# Substitutions in a minibinder against a Thermococcaceae DUF7508 protein

The surface covered by the binder combined exposed valine and leucine side chains, accessible backbone groups and charges of both signs. It belonged to a DUF7508 domain-containing protein from Thermococcaceae, and the 72-residue minibinder lay across it with two helices. Nothing was tested at the bench: all structures and outcomes were computed.

Target sequence: MEGLKTTIAKGWFKFTKEDIFREAVNLYGVYELISGNGEILYVGVGNLRDELLTHLPSGSDPIMGASYFRYEVTENIDEAEKRQKALLDGYSKKHGELPRFNRKIRKRKS

Starting binder: QGIGNETEEEKEERKREQRIAIADLYRTVYRTAEAVVRALIGSEAETMAVMAKIDAKMTPVFKALLRIVANQ

Co-folded model of the target and the binder:
Amino acid sequence: MEGLKTTIAKGWFKFTKEDIFREAVNLYGVYELISGNGEILYVGVGNLRDELLTHLPSGSDPIMGASYFRYEVTENIDEAEKRQKALLDGYSKKHGELPRFNRKIRKRKS
Amino acid sequence: QGIGNETEEEKEERKREQRIAIADLYRTVYRTAEAVVRALIGSEAETMAVMAKIDAKMTPVFKALLRIVANQ
Repeated sequence: MEGLKTTIAKGWFKFTKEDIFREAVNLYGVYELISGNGEILYVGVGNLRDELLTHLPSGSDPIMGASYFRYEVTENIDEAEKRQKALLDGYSKKHGELPRFNRKIRKRKS
Repeated sequence: QGIGNETEEEKEERKREQRIAIADLYRTVYRTAEAVVRALIGSEAETMAVMAKIDAKMTPVFKALLRIVANQ
């Protein structure tokens, strides 16, 4: 409801393998991938460390252009999905569209 | 005094801060354990293998802690 509750509070970590191992946690949560220019490229959920590793250039689902990440731990996956929706809704309200890499769902059937 | 006067907004912020603190604790424990393991073993590959086992043990403890906090 309030905009203050729709943002991740912590600052950005460098999006590197070293920093993901050192800074991420093996818990459920919501995360943002951020470009060098400060653009939010993707909002995802899951087991935070596992999901972040998949998006590295060497990972199974690379998100090229990501330079930073941040995250918020949630109690379970359902809460992570609620947080994801809030972050995506806030982004869409501000920019008129989803983050660049969240648009791939529309590509699947169109 | 204002015992029980916590607003819904204040309660949500407190719980958010608690989750942040729990994540911070997880990172601190993980990094401290890694430093010790690395000092004892010295091999990056072996250290990371041990850390994967430690991480698996840490997960249920921190998930329980999150659940306890969420119910306060």

The binder's first helix ran past target K10, R22, E23 and the strand from Y71 to V73. Both helices reached target L27 and R49.

## Candidate 1: D55E

Binder D55, on the second helix, formed a salt bridge with target R49. With glutamate in its place, the candidate ranked better and became the best design so far. E55 kept the bridge and also rested against target N26. The extra methylene probably let the carboxylate reach the arginine more comfortably.

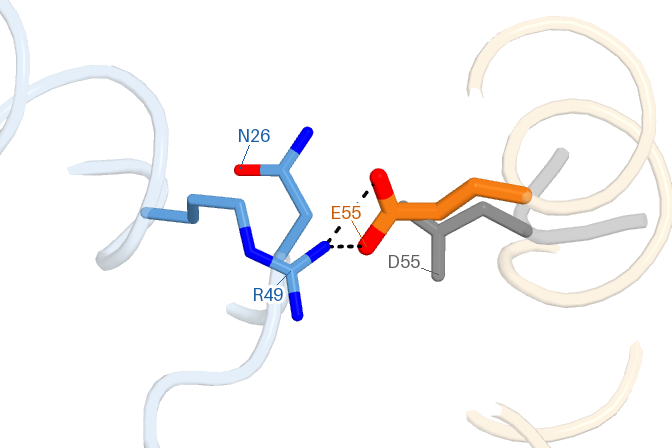
D55E beside target N26 and R49, with the old side chain gray, the new one orange and target residues blue. Each close-up shows one of several predicted models, with close polar atoms joined by dashes; the discussion ignores those that don't recur across predictions.

## Candidate 2: Y26F

On the binder's first helix, Y26 lay against target V25 and L27 and hydrogen-bonded to the backbone of target N26. Changing it to phenylalanine was predicted to diminish binding. The ring still met both nonpolar residues, so the missing hydroxyl and its hydrogen bond were the likely cost.

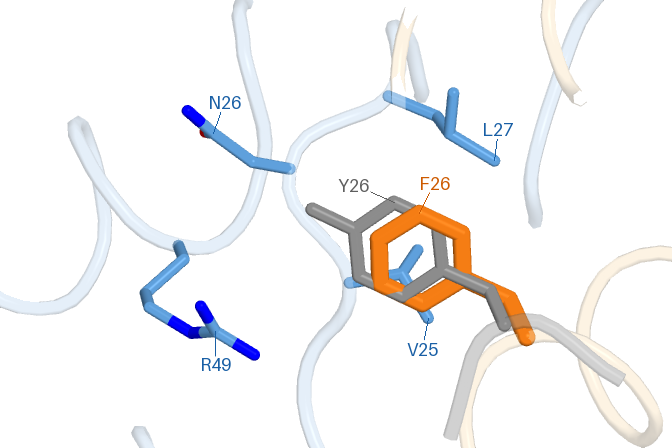
Y26F with target V25, N26, L27 and R49.

## Candidate 3: E55H

Histidine replaced binder E55, which touched target N26 and paired with target R49. The candidate ranked far worse. H55 leaned on R49 without a salt bridge, and binder Y30 lost contact with that arginine. A mostly neutral ring was presumably a poor stand-in for a carboxylate.

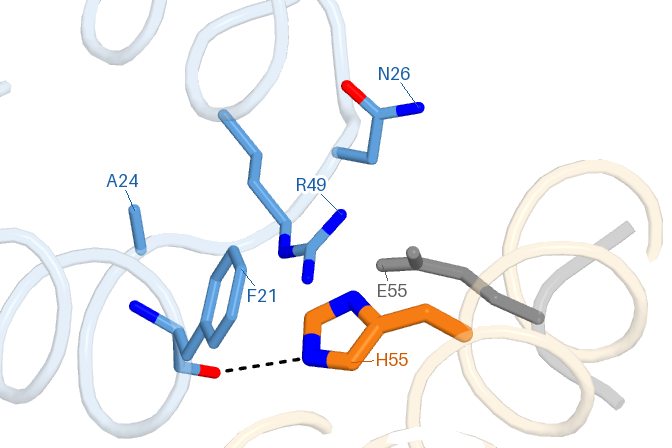
E55H with target F21, A24, N26 and R49.

## Candidate 4: E55R

The same glutamate, the partner of target R49, was changed to arginine. This design was predicted to bind far worse. R55 found a hydrogen bond to the backbone of target F21, but it brought a positive charge next to R49, probably turning attraction into repulsion.

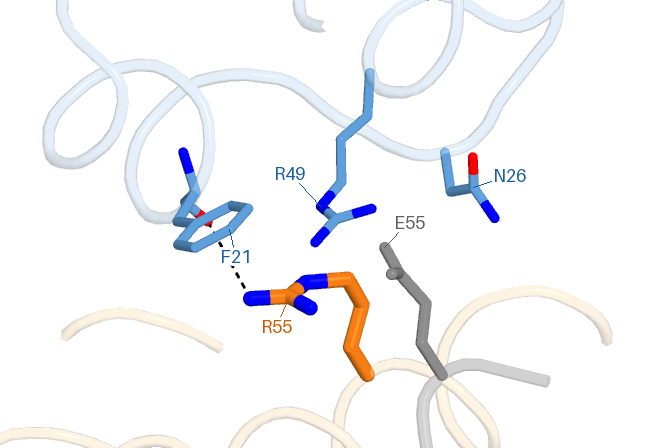
E55R with target F21, N26 and R49.

## Candidate 5: Y26R

Arginine took the place of binder Y26 on the target loop from V25 to L27. The result ranked far worse. The binder settled in a different orientation, with R26 touching only target L27. A flexible, charged side chain seemed ill suited to this largely nonpolar patch.

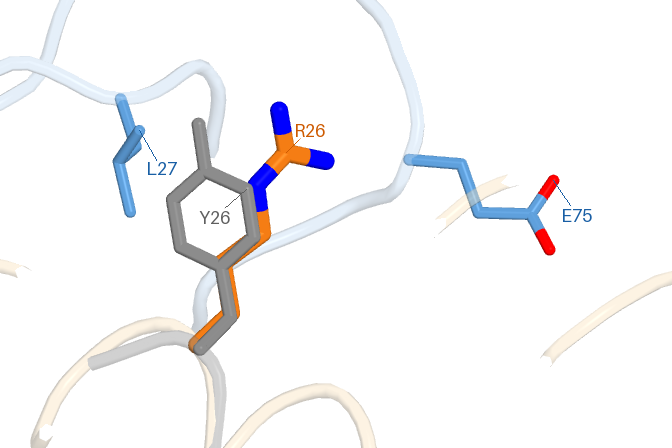
Y26R with target L27 and E75, the old binder laid onto the new pose.

## Candidate 6: Y26V

Binder Y26, which spanned target V25 and L27, was shortened to valine. Predicted binding diminished. V26 reached V25 but neither L27 nor the target N26 backbone, suggesting that it was too small to cover the loop.

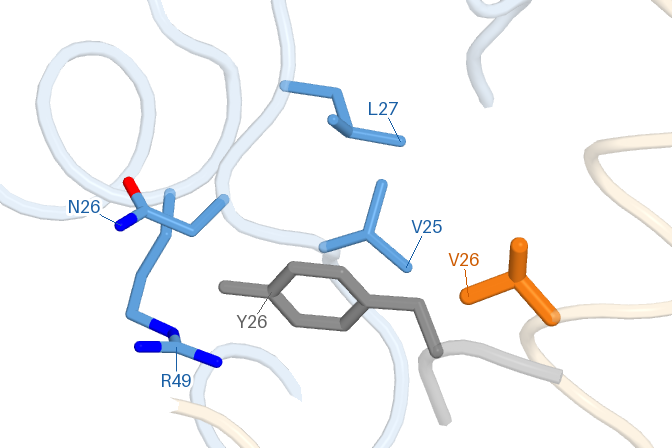
Y26V with target V25, N26, L27 and R49.

## Candidate 7: R27T and L66W

Binder R27, which touched target E23 and hydrogen-bonded to target Y71, became threonine, while binder L66, against target V73, became tryptophan. Together they ranked worse. T27 still touched E23 but lost the Y71 bond, and W66 met target T74 and E75 instead of V73. Binder R19 also lost its bond to the V73 backbone. Either substitution could have been responsible.

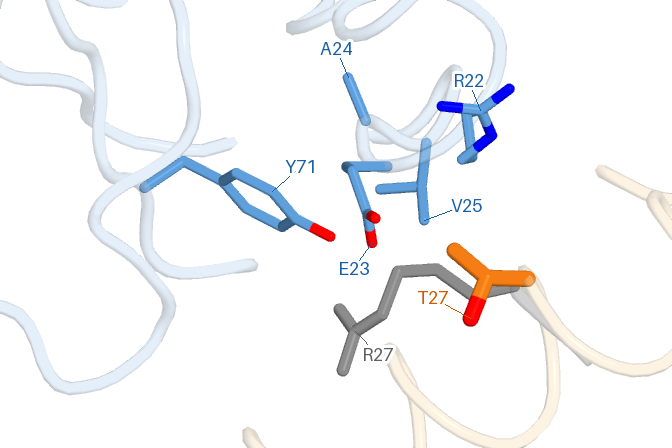
R27T with target R22, E23, V25 and Y71.

## Candidate 8: Y26L

Leucine was tried where binder Y26 covered target V25 and L27 and bonded to the N26 backbone. It was predicted to bind worse. L26 retained the nonpolar contacts but not the hydrogen bond, and binder F62 came away from target L27. Hydrophobicity alone apparently could not replace tyrosine.

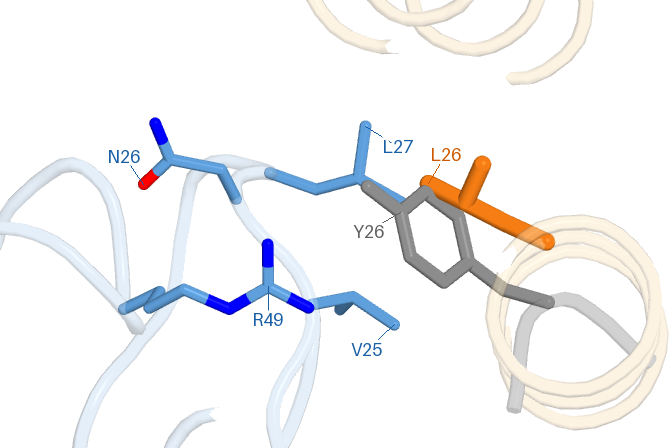
Y26L with target V25, N26, L27 and R49.

## Candidate 9: R31Q

Binder R31, on the first helix, lay against target R22, hydrogen-bonded to its backbone and formed a salt bridge with target E23. Glutamine here was predicted to boost binding, and it was carried forward with E55. Q31 kept only the backbone bond. A smaller, neutral donor may have sat more easily beside the positive R22, though the contacts alone did not explain the gain.

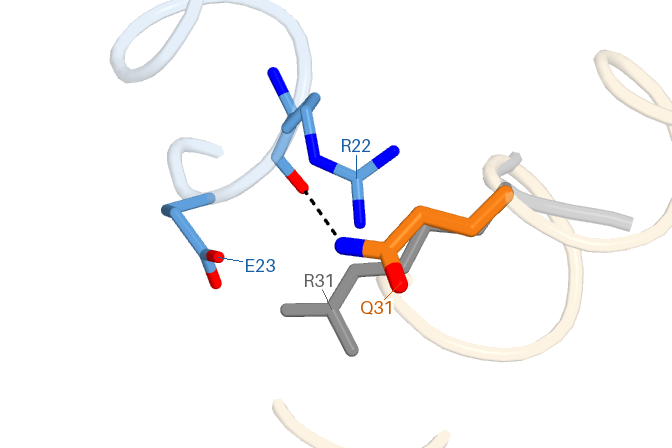
R31Q with target R22 and E23.

## Candidate 10: K57V and T59I

On the binder's second helix, K57 had no lasting contact with the target, and T59 only grazed target N26 and L27. With valine and isoleucine in their respective places, the candidate ranked better and became the best design so far. V57 stayed clear of the target and I59 remained marginal. The contacts offered no explanation, and neither substitution was tried alone.

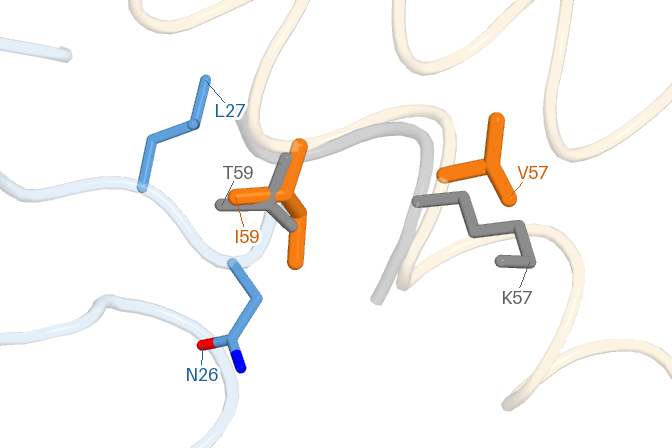
T59I and K57V with target N26 and L27.

## Candidate 11: E55Q

Binder E55, still bridged to target R49, was exchanged for glutamine. The exchange was predicted to diminish binding. Q55 hydrogen-bonded to R49, but the ion pair was gone. Because the two side chains are nearly the same size, the comparison pointed to the value of the negative charge.

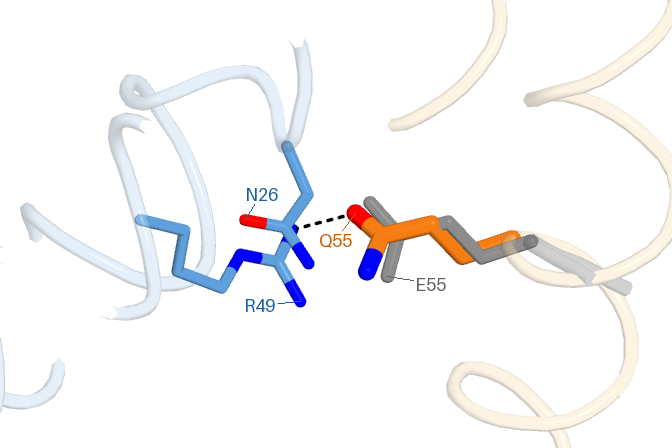
E55Q with target N26 and R49.

## Candidate 12: Q31D

In the best design so far, binder Q31 hydrogen-bonded to target E23 as well as the R22 backbone. Aspartate at this position ranked worse. D31 held no consistent contact, and binder R27 left its bonds with target E23 and Y71 for the backbone of target F21 and R22. Aspartate was probably too short, and E23 may have repelled it.

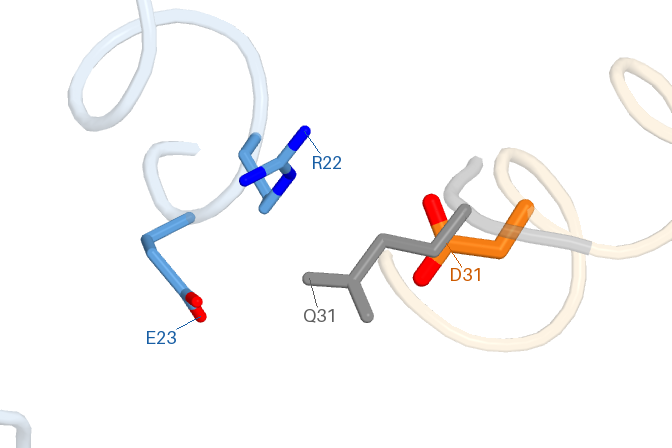
Q31D with target R22 and E23.

## Candidate 13: A70G

Near the end of the binder's second helix, A70 rested against target E75. Glycine left the ranking about the same and was not adopted. G70 only brushed E75, so the methyl group's contact seemed to count for little.

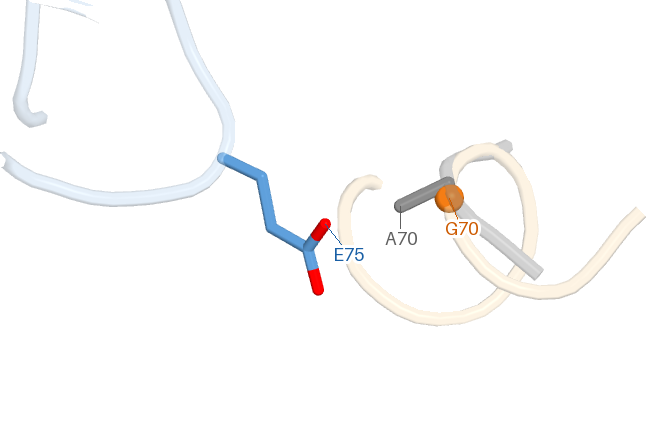
A70G with target E75.

## Candidate 14: Q31W

Tryptophan replaced binder Q31, the hydrogen-bond partner of target E23 and the R22 backbone. The candidate was predicted to bind worse. W31 kept the backbone bond and lay against R22, but lost the bond to E23. Taken with the arginine and aspartate results, this suggested that a medium-sized, neutral polar side chain fitted best.

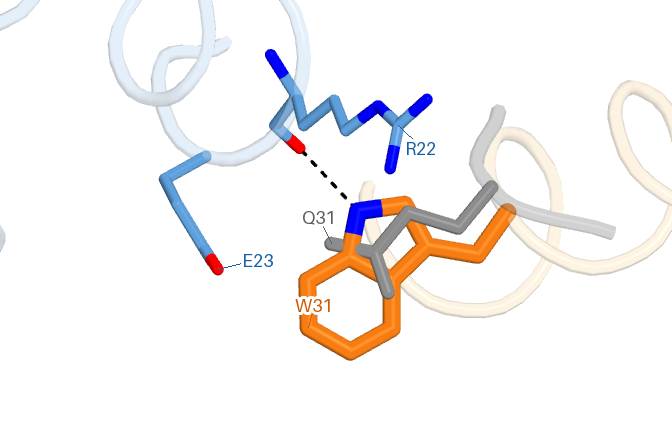
Q31W with target R22 and E23.

## Candidate 15: R27Q and I59T

Binder R27 paired with target E23 and hydrogen-bonded to target Y71, close to the like charge of target K10. It became glutamine, while binder I59, at the fringe of target N26 and L27, reverted to threonine. The combination ranked worse. Q27 hydrogen-bonded to K10, E23 and Y71, and T59 stayed peripheral. The lost salt bridge, the reversion or both may have been the cause.

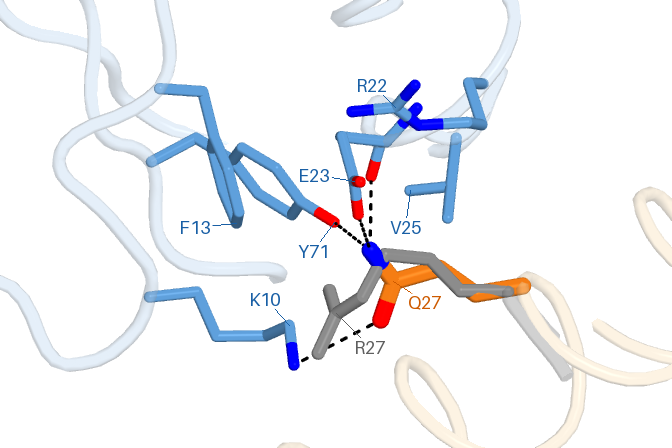
R27Q with target K10, E23 and Y71.

## Candidate 16: E34D

Binder E34, on the first helix, formed a salt bridge with target R22. Shortening it to aspartate left predicted binding essentially unchanged, and E34 stayed. D34 no longer engaged the target, which implied that this bridge was dispensable.

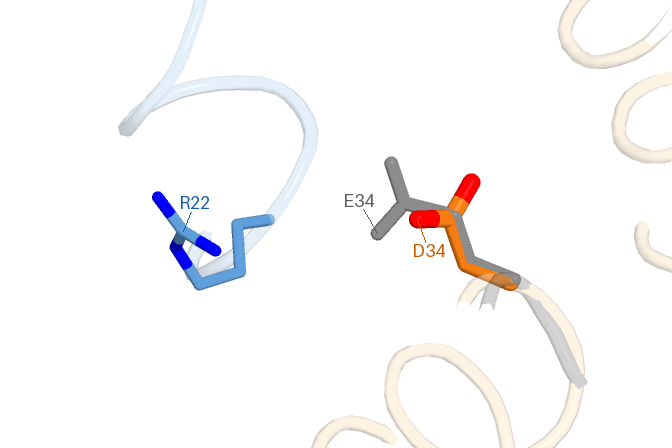
E34D with target R22.

## Candidate 17: L66H

Binder L66, nestled against target V73 and E75, was changed to histidine. Predicted binding diminished sharply. H66 touched target T74 and E75 but left V73. Binder R19 and Y26 lost their bonds to the target backbone, and binder D24 its bridge to target K10. As with tryptophan earlier, the ring seemed unable to take leucine's seat, perhaps unsettling the first helix too.

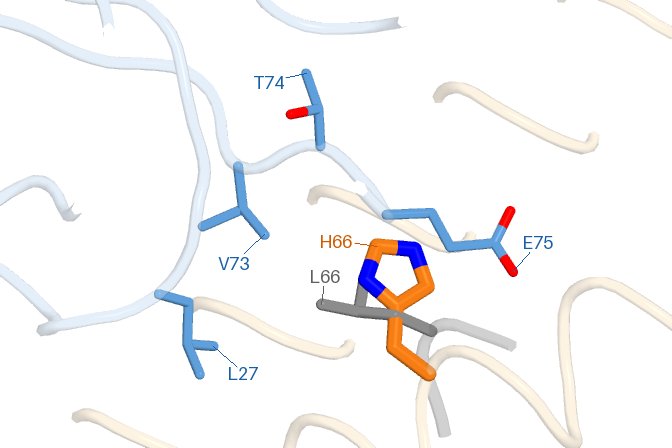
L66H with target L27, V73, T74 and E75.

## Candidate 18: A23Y and D24Y

Binder A23 lay just within reach of target V25, Y71 and V73, and its neighbor D24 paired with target K10. Both became tyrosine, and the design ranked far worse. Y23 pressed against those same residues and hydrogen-bonded to Y71, while Y24 found no stable partner. Binder Y26 and Q31 lost their bonds to the target backbone. Added bulk may have wedged the helix away, though the substitutions were not tested separately.

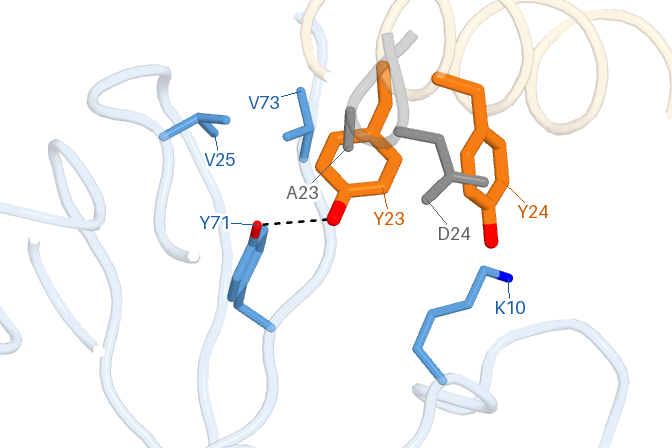
A23Y and D24Y with target K10, V25, Y71 and V73.

## Candidate 19: D24S

Serine replaced binder D24, the salt-bridge partner of target K10. The candidate ranked about level, so D24 was retained. S24 made no persistent contact, and binder R27 no longer sat near K10, which may have offset the lost bridge. Losing that bridge was therefore unlikely to explain the double tyrosine result by itself.

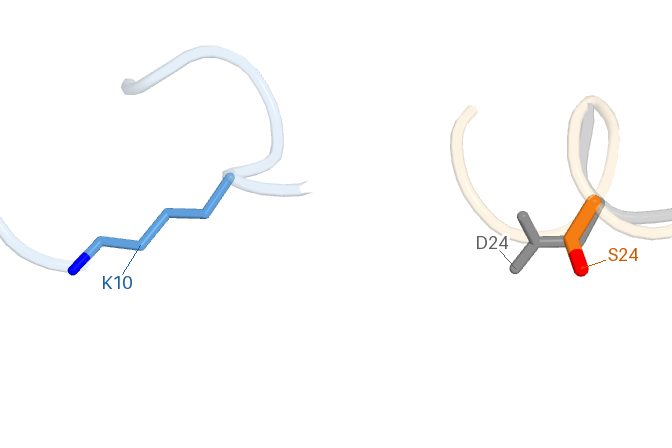
D24S with target K10.

## The final design

Candidate 10 was the best overall, carrying D55E, R31Q, K57V and T59I. It ranked far better than the starting binder, and its interface was predicted with confidence.

Final binder: QGIGNETEEEKEERKREQRIAIADLYRTVYQTAEAVVRALIGSEAETMAVMAKIEAVMIPVFKALLRIVANQ

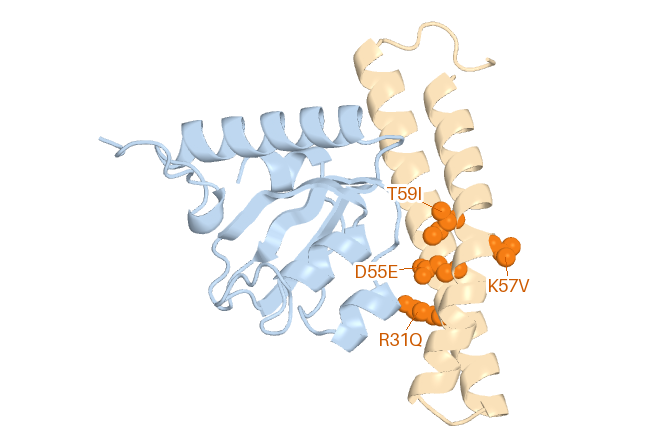
The final complex, with the target pale blue, the binder pale orange and side chains that differ from the start as orange spheres.

## What this target wants from a binder

The predictions favored a negative charge at binder position 55, facing target R49, with glutamate ahead of aspartate. At binder position 26 they favored tyrosine, whose ring covered target V25 and L27 while its hydroxyl reached the N26 backbone. Glutamine was preferred at binder position 31, beside target R22 and E23, and leucine at position 66, against target V73. Binder R27, V57, I59 and the small A23 also looked worth keeping, although that evidence came only from paired substitutions.

The largest predicted penalties came from histidine or arginine at binder position 55, arginine at 26, histidine at 66 and paired tyrosines at 23 and 24. By contrast, binder D24, E34 and A70 each tolerated a smaller residue. Salt bridges thus appeared unequal in value, and the predictions favored preserving the R49 ion pair, the nonpolar fit and the hydrogen bonds to the target backbone over adding bulk.